The target was an Lrp/AsnC family transcriptional regulator from Clostridium, possibly a single domain of it, with the sequence: MKSLQLDRTDYMILEILESNSRIPLVDIAAQVNMSPPAVKERMTKLEEANIIKGYTIKIQEKENFIETYIMIKTSKCLQLEDYCRNFKFVKEMKRVSGNYNYLLKLKTETINELYQFQEELVKFGPSNAFVVTKNIDLKEAKQAF

The starting design was a minibinder of 63 residues: GLEGLPLTQREKDKLEWHANTLRNLVQVMKDDGPTEYVVELYEGFKAMAEERAARIKREHEAQ

A model of the two together, with the target as the first chain:
Amino acid sequence: MKSLQLDRTDYMILEILESNSRIPLVDIAAQVNMSPPAVKERMTKLEEANIIKGYTIKIQEKENFIETYIMIKTSKCLQLEDYCRNFKFVKEMKRVSGNYNYLLKLKTETINELYQFQEELVKFGPSNAFVVTKNIDLKEAKQAF
Amino acid sequence: GLEGLPLTQREKDKLEWHANTLRNLVQVMKDDGPTEYVVELYEGFKAMAEERAARIKREHEAQ
Repeated sequence: MKSLQLDRTDYMILEILESNSRIPLVDIAAQVNMSPPAVKERMTKLEEANIIKGYTIKIQEKENFIETYIMIKTSKCLQLEDYCRNFKFVKEMKRVSGNYNYLLKLKTETINELYQFQEELVKFGPSNAFVVTKNIDLKEAKQAF
Repeated sequence: GLEGLPLTQREKDKLEWHANTLRNLVQVMKDDGPTEYVVELYEGFKAMAEERAARIKREHEAQ
């Protein structure tokens, strides 16, 4: 895949869209001091180059999800990966360095779901769970000028 | 009570997982205060830990 060279304006457009993907084209243009057609041309190129892979929304998820990170050490790597594929609440699985070799991110609706998952997880090796008690939104601190 | 029972390594690992999870939640309450959500998490995990301990005890008594 060829590497596309992005200039400063391209990064500004990407940053604006990451913040608000519904922003009107004219407003992007005003922020980057360009004409709307010029911005549209840049966005089209970014889409065609697969730099913009898609547009998405943030929705209010059901408030009952329990977010847990699990670290596990296993020699049964492929078996663990296969096991984890069976559960939609396993959102991420990463191979990591350190005393553990996998990091899992789970979003379960109940503690019992997590419990039943962990009951079988023990067969793969020792693990440790870190339950998320608060989500800190680092993009909330906006200054009003 | 599970004192004195000859626990398997798998049983010990399960109980240690519960103990660590509960201990970590208690630490959150000490550090940040016992918010309603964290208290609910703690009580839920505590109930499941108690259920596990009771099941292990019953399994040993059945043998």

The site on the target joined a helical face, running from I111 to K123, to strand residues including I66, I70, A129 and V131, with loops at G125, P126 and T133 along its edges. It mixed nonpolar side chains with polar ones such as Q118, E119 and N128. The binder met it with two helices, the first presenting R10, K14, W17, H18 and V28, and the second V38, L41, F45, M48 and R52. All structures and outcomes described here were computed by a predictive model, and none was measured in a laboratory.

The first mutant, R10K, was predicted to be harmless but no better, and the starting design remained the running best. Arginine at this position in the binder's first helix had lain against target V122 and K123. Lysine kept only V122, while binder R52 gained a hydrogen bond to target Y115. The swap preserved a long, positively charged side chain, which may be why it mattered so little.

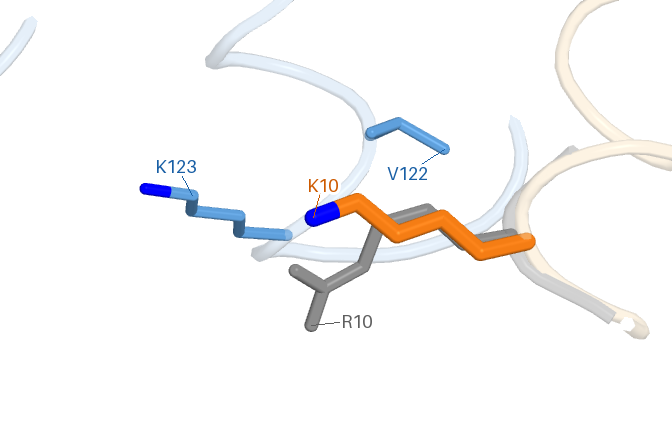
R10K beside target V122 and K123, with the old side chain in gray, the new one in orange and target residues in blue, as in all the close-ups. The close-ups each come from a single predicted structure, whose polar contacts are dashed; a bond that most other predictions lack is treated as absent in the text.

T21I came out ahead in the prediction and became the running best. Threonine, in the first helix, had only grazed target A129 and V131, whereas isoleucine settled against A129, and binder Y37 also came to rest on target T133. Isoleucine keeps the branched shape of threonine but replaces the hydroxyl with a larger hydrocarbon group, probably a closer match for this nonpolar stretch of strand.

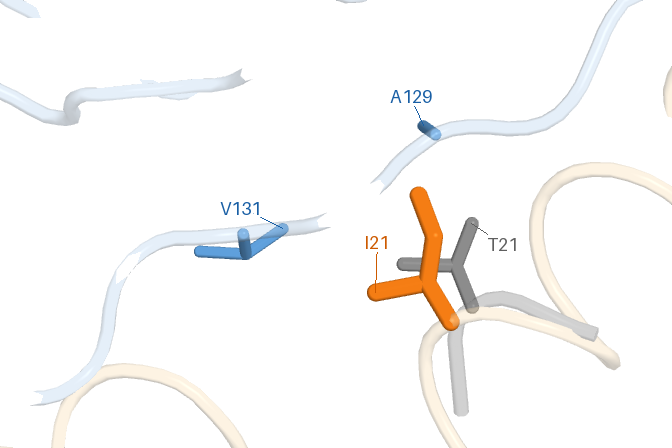
T21I with target A129 and V131.

Together, R10K and F45L were predicted to be harmful and were not kept. Binder F45, in the second helix, had spanned target I111, L114 and V131, but leucine reached only I111. K10 merely brushed target V122, and binder Y37 and M48 lost their packing on T133 and I111. Since R10K alone had been tolerated in the starting design, the likelier cause was that leucine covered too little of the hydrophobic patch.

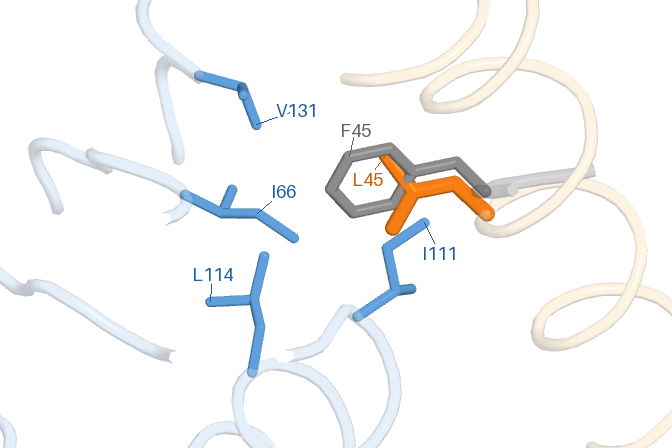
F45L with target I66, I111, L114 and V131.

The mutant carrying D13W and W17F came out ahead in the prediction, and both changes entered the running best. Binder D13 had touched only target V122, while the broad tryptophan ring extended over G125 and P126 as well, a loop whose glycine and proline suit a flat partner. One turn along the helix, phenylalanine gave up the L114 contact and the S127 hydrogen bond of W17, kept Q118 and A129, and packed against target I70, Y115 and S127. Either change could have supplied the gain.

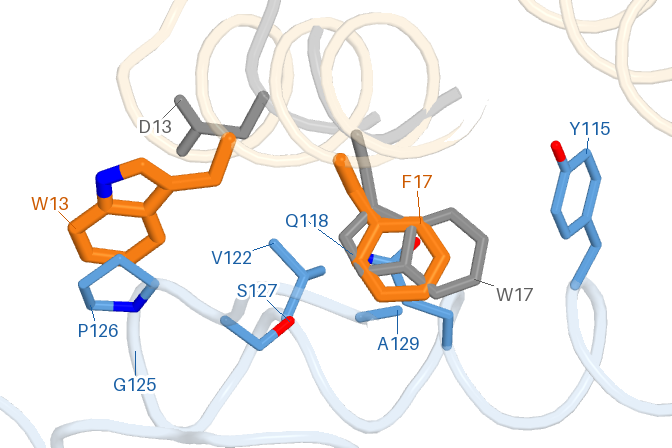
W17F and D13W with target Y115, Q118, V122, G125, P126, S127 and A129.

Combining F17S with F45L left the design far behind in the prediction. Serine made only glancing contact where binder F17 had bridged the target's helix and strands, and leucine at 45 held I111 and Y115 but let go of L114 and V131. Binder H18 and N24 formed new hydrogen bonds, although those of N20 and R52 were lost. The new polar contacts apparently could not replace the surface buried by the aromatic rings, and the running best stood.

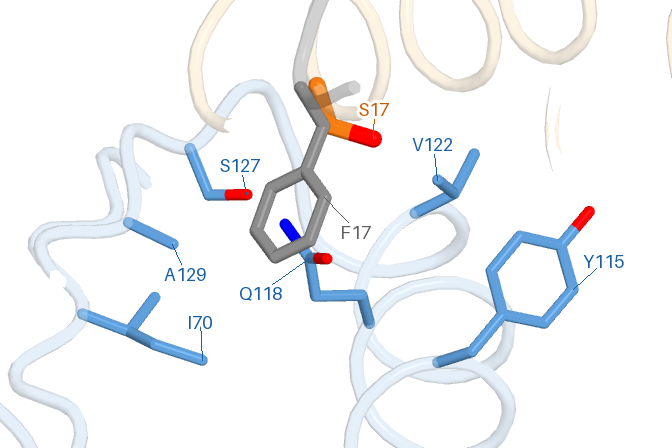
F17S with target I70, Y115, Q118, V122, S127 and A129.

I56F was predicted to be harmful and was dropped. Neither side chain at this position in the binder's second helix made lasting contact with the target, although binder F17 lost its packing on target Y115. The contacts offered no clear explanation, and an indirect effect on the binder's own packing was only a possibility.

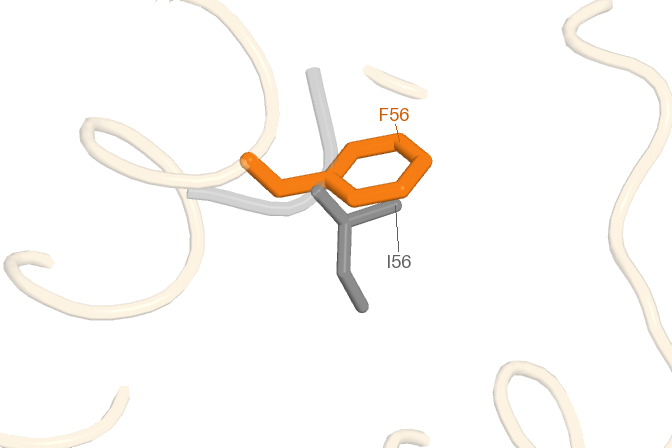
I56F, with no target residue near enough to be drawn.

For K14Y with F45E, the prediction was severely unfavorable, and the mutant was discarded. The model could not place the binder with confidence, so no new contacts could be read. Binder K14 had formed a salt bridge with target E119 and leaned on V122, while F45 had covered I111, L114, Y115 and V131. Losing a charge pair and putting a carboxylate against a hydrophobic patch were both plausible causes.

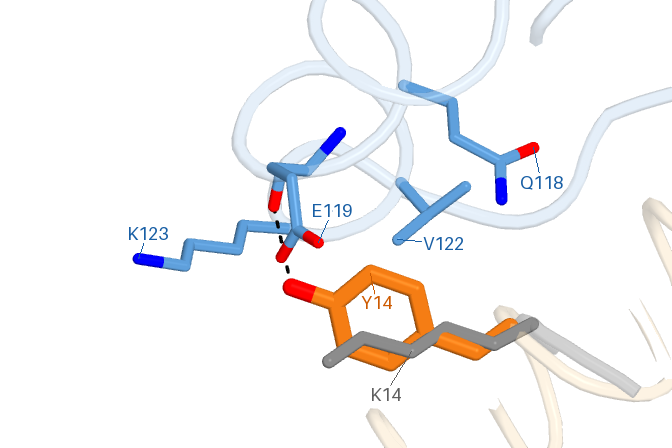
K14Y with target Q118, E119, V122 and K123.

F17L and A49L together came out well behind the running best in the prediction. Leucine at 17 retained only target Q118, losing I70, Y115, S127 and A129, and binder W13 slipped off G125. At 49, in the second helix, leucine skimmed target Y115 just as alanine had. The contacts thus pointed to position 17, where hydrophobic character without a broad ring seemed insufficient, though the two changes were not separated.

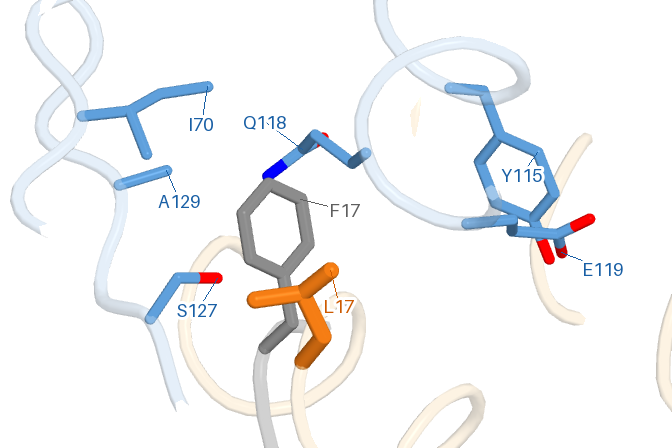
F17L with target I70, Y115, Q118, E119, S127 and A129.

R10E paired with H18D was predicted to be helpful, and this mutant took over as the running best. Binder R10 had sat close to the like charge of target K76. Glutamate removed that pairing and still packed on K123, though no longer on V122. Aspartate at 18 preserved both the hydrogen bond and the packing that histidine had made with target Y115. Relief of repulsion near the target's lysines was a reasonable reading, but a contribution from D18 could not be excluded.

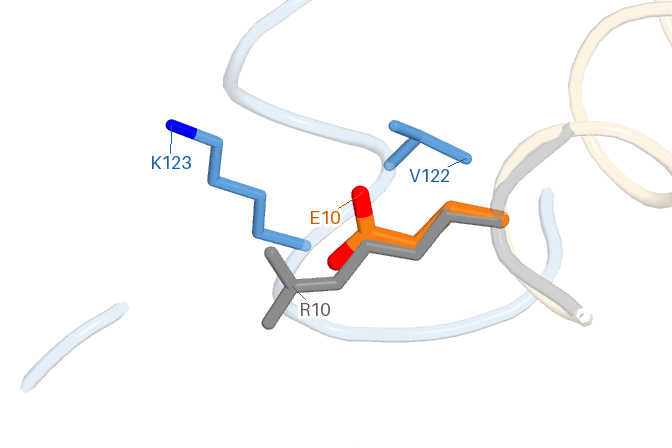
R10E with target V122 and K123.

With I21E the design came out behind in the prediction, so isoleucine stayed. Glutamate shifted the contact from target A129 to V131, and binder M48 lost its hold on target I111. A carboxylate is costly to shield from water unless it finds a polar partner, and the alanine and valine side chains here offered none.

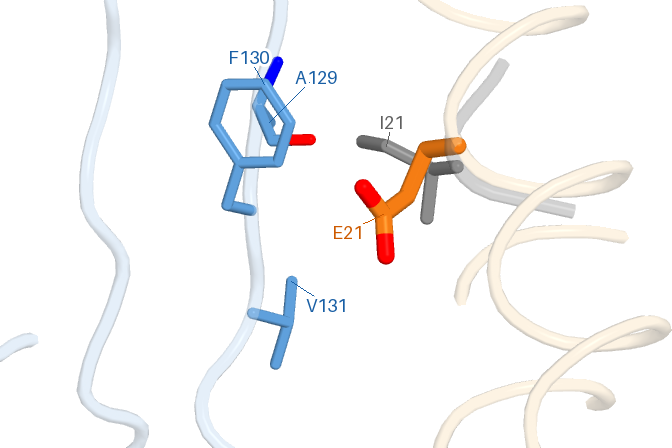
I21E with target A129, F130 and V131.

The prediction judged E10I with R52I harmful, and neither was retained. Isoleucine at 10 rested on target K123 as glutamate had, but without the complementary charge. In the second helix, isoleucine at 52 kept arginine's packing on target Y115 while forfeiting its hydrogen bond to Q118 and salt bridge with E119. Binder W13 also left V122. The loss of polar interactions at 52 was the most visible cost, although not one tested alone.

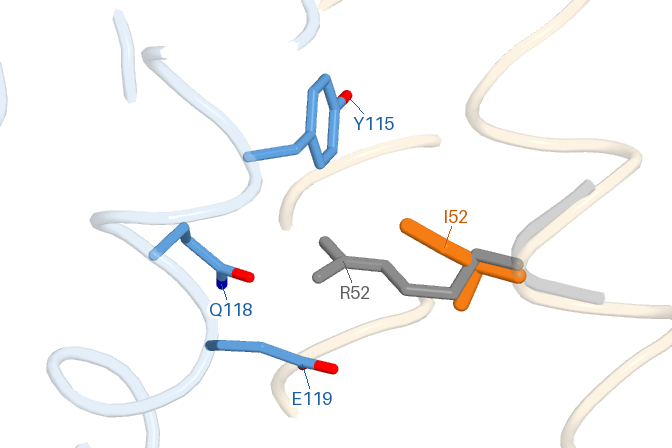
R52I with target Y115, Q118 and E119.

N20F left the prediction essentially level, and the running best was unchanged. Binder N20, in the first helix, had hydrogen bonded to target N128. Phenylalanine instead lay across N128, A129 and F130, while binder I21 gained V131 and F17 lost N128. The added packing seemed roughly to repay the lost interactions, so wider contact did not by itself improve the design.

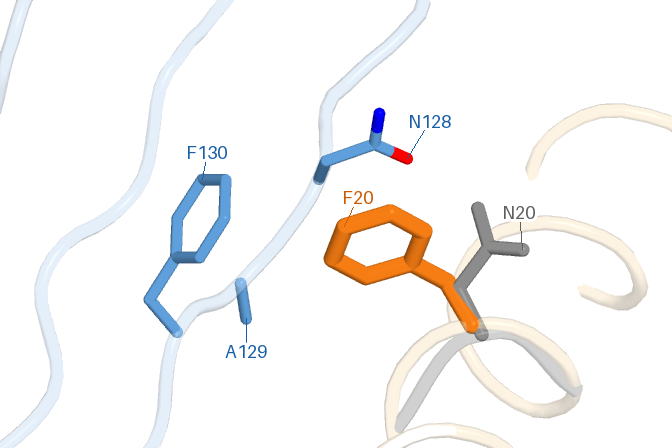
N20F with target N128, A129 and F130.

Y37R and A49V, both in the second helix, were predicted to be harmless, without a gain to carry forward. Arginine exchanged the tyrosine's packing on target T133 for a hydrogen bond to the backbone of F65, and binder L41 took up contact with T133. Valine at 49 remained as marginal to target Y115 as alanine. This edge of the site appeared to accept more than one arrangement.

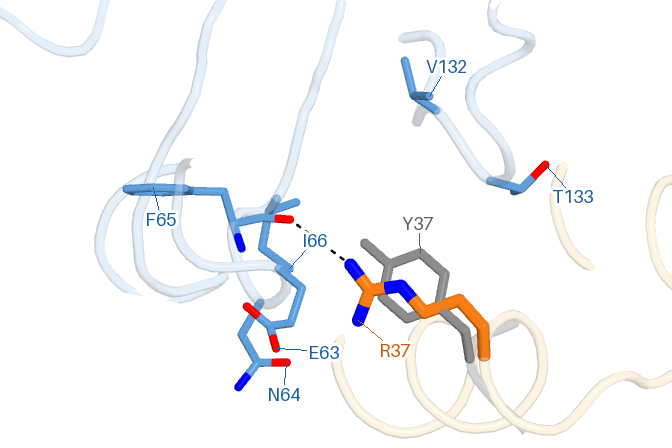
Y37R with target E63, N64, F65, I66, V132 and T133.

The mutant with F17V and F45Y fell far behind in the prediction and was set aside. Valine was too short to do more than graze target Q118, S127 and A129. Tyrosine at 45 kept I111 and L114 but lost Y115 and V131, perhaps because its hydroxyl was poorly accommodated on that nonpolar surface. Binder D18, Y37 and R52 each lost an interaction too. Both aromatic positions had been altered, so the damage could not be assigned to one.

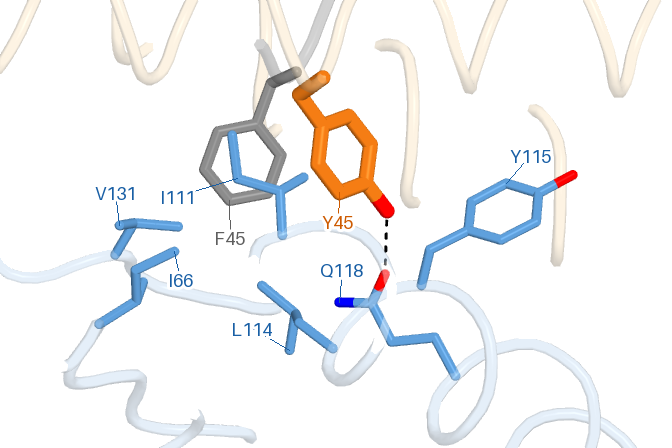
F45Y with target I66, I111, L114, Y115, Q118 and V131.

L41I made no appreciable difference to the prediction, and leucine was retained. Binder L41 had packed from the second helix onto target I66 and V131. Isoleucine touched I111, V131 and T133 only lightly, and binder Y37 came away from T133. That looser packing was tolerated suggested that exact shape mattered little here, at least between these two hydrophobic isomers.

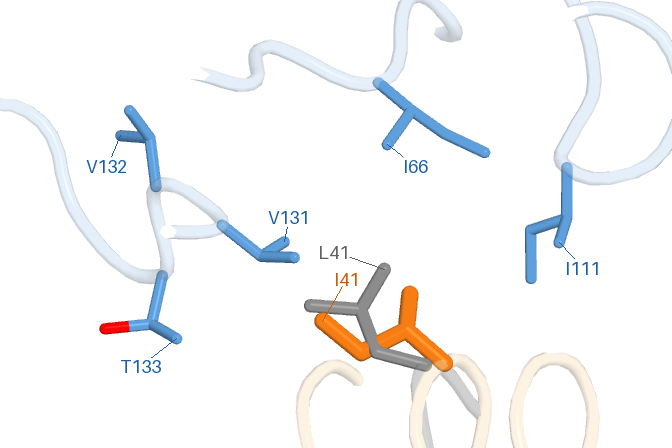
L41I with target I66, I111, V131, V132 and T133.

F17W with A19S came out about even in the prediction and did not displace the running best. Tryptophan lost target I70 but reached L114 and Y115 and restored the hydrogen bond to S127. Binder position 19 had no stable target contact as either residue. Position 17 therefore seemed to accept either large ring, hinting that the earlier gain from D13W and W17F owed more to W13.

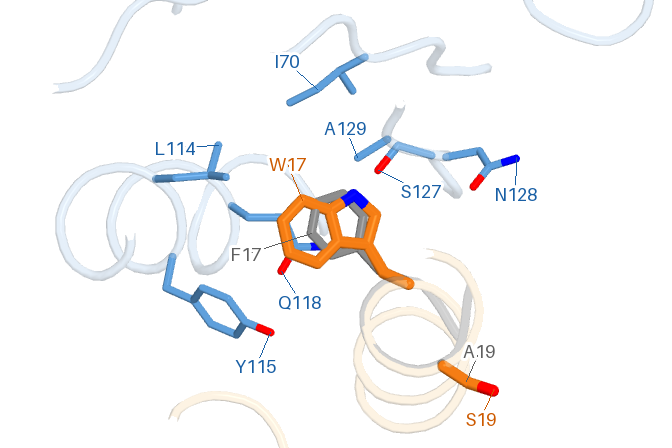
F17W and A19S with target I70, L114, Y115, Q118, S127, N128 and A129.

I21Q combined with V28A was predicted to be harmful, and the running best held. Glutamine still packed on target A129 and added hydrogen bonds to its backbone and to N128. Further along the first helix, alanine scarcely reached target T133, which valine had covered, and binder F17 and M48 lost I70 and I111. The new hydrogen bonds apparently did not offset the thinner hydrophobic packing, whichever change was responsible.

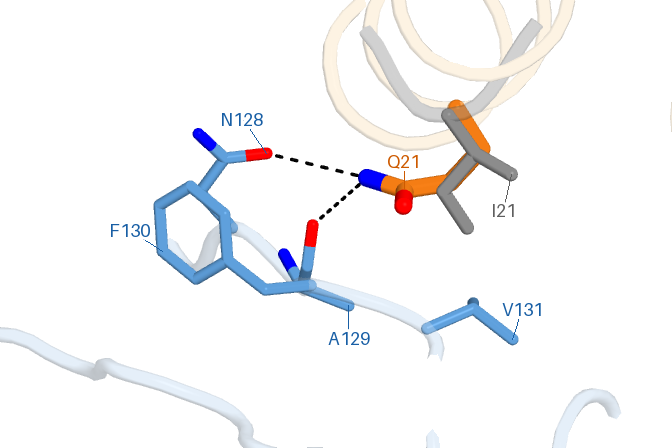
I21Q with target N128, A129, F130 and V131.

G44S together with R52S was predicted to be very harmful and was not adopted. Serine at 44, in the second helix, packed on target I111, which glycine had only skirted. Serine at 52 had no persistent contact, abandoning target Y115, Q118 and E119, and binder K14 also lost its salt bridge with E119. The setback exceeded that of the mutant containing R52I, consistent with a role for arginine's packing on Y115 as well as its charge, though the accompanying changes differed.

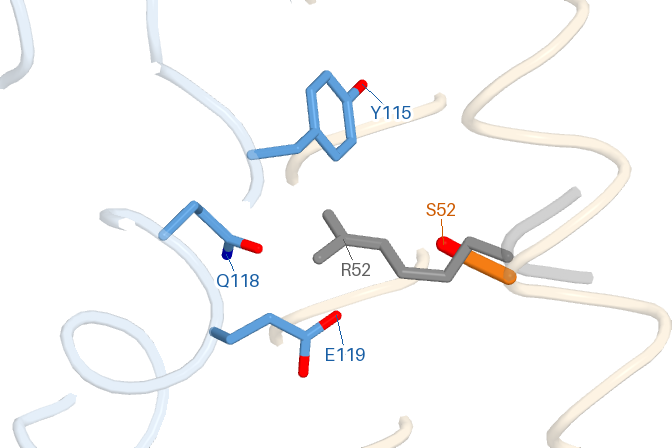
R52S with target Y115, Q118 and E119.

The best design overall was the one reached with R10E and H18D, which also carried T21I, D13W and W17F. It came out far ahead of the starting design in the prediction, with a confidently modelled interface, and its sequence was: GLEGLPLTQEEKWKLEFDANILRNLVQVMKDDGPTEYVVELYEGFKAMAEERAARIKREHEAQ

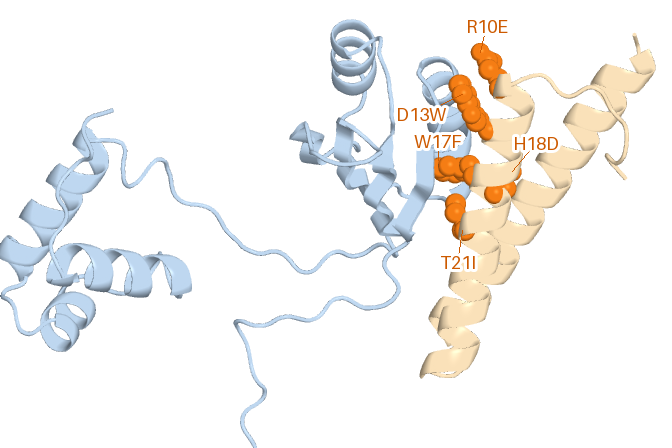
The whole final complex, with the target in pale blue, the binder in pale orange and the side chains that differ from the start as orange spheres.

Taken together, the predictions favored a binder with an aromatic center: phenylalanine or tryptophan at 17, between the target's helix and strands, and phenylalanine at 45, over target I111, L114, Y115 and V131. Around these they favored tryptophan at 13 on target V122, G125 and P126, and isoleucine at 21 on A129, with binder V28, L41 and M48 extending the nonpolar surface. The preferred charges complemented the target's, with binder K14, R52 and R55 paired to target E119, and E10 near K123 in a design where D18 hydrogen bonded to Y115. Binder positions 20, 37 and 41 tolerated the alternatives tried. The changes to avoid, several of them seen only in pairs, were smaller, nonaromatic residues at 17, any of the replacements tried at 45, polar side chains at 21, loss of the positive charge at 14 or 52, and phenylalanine at 56, away from the interface.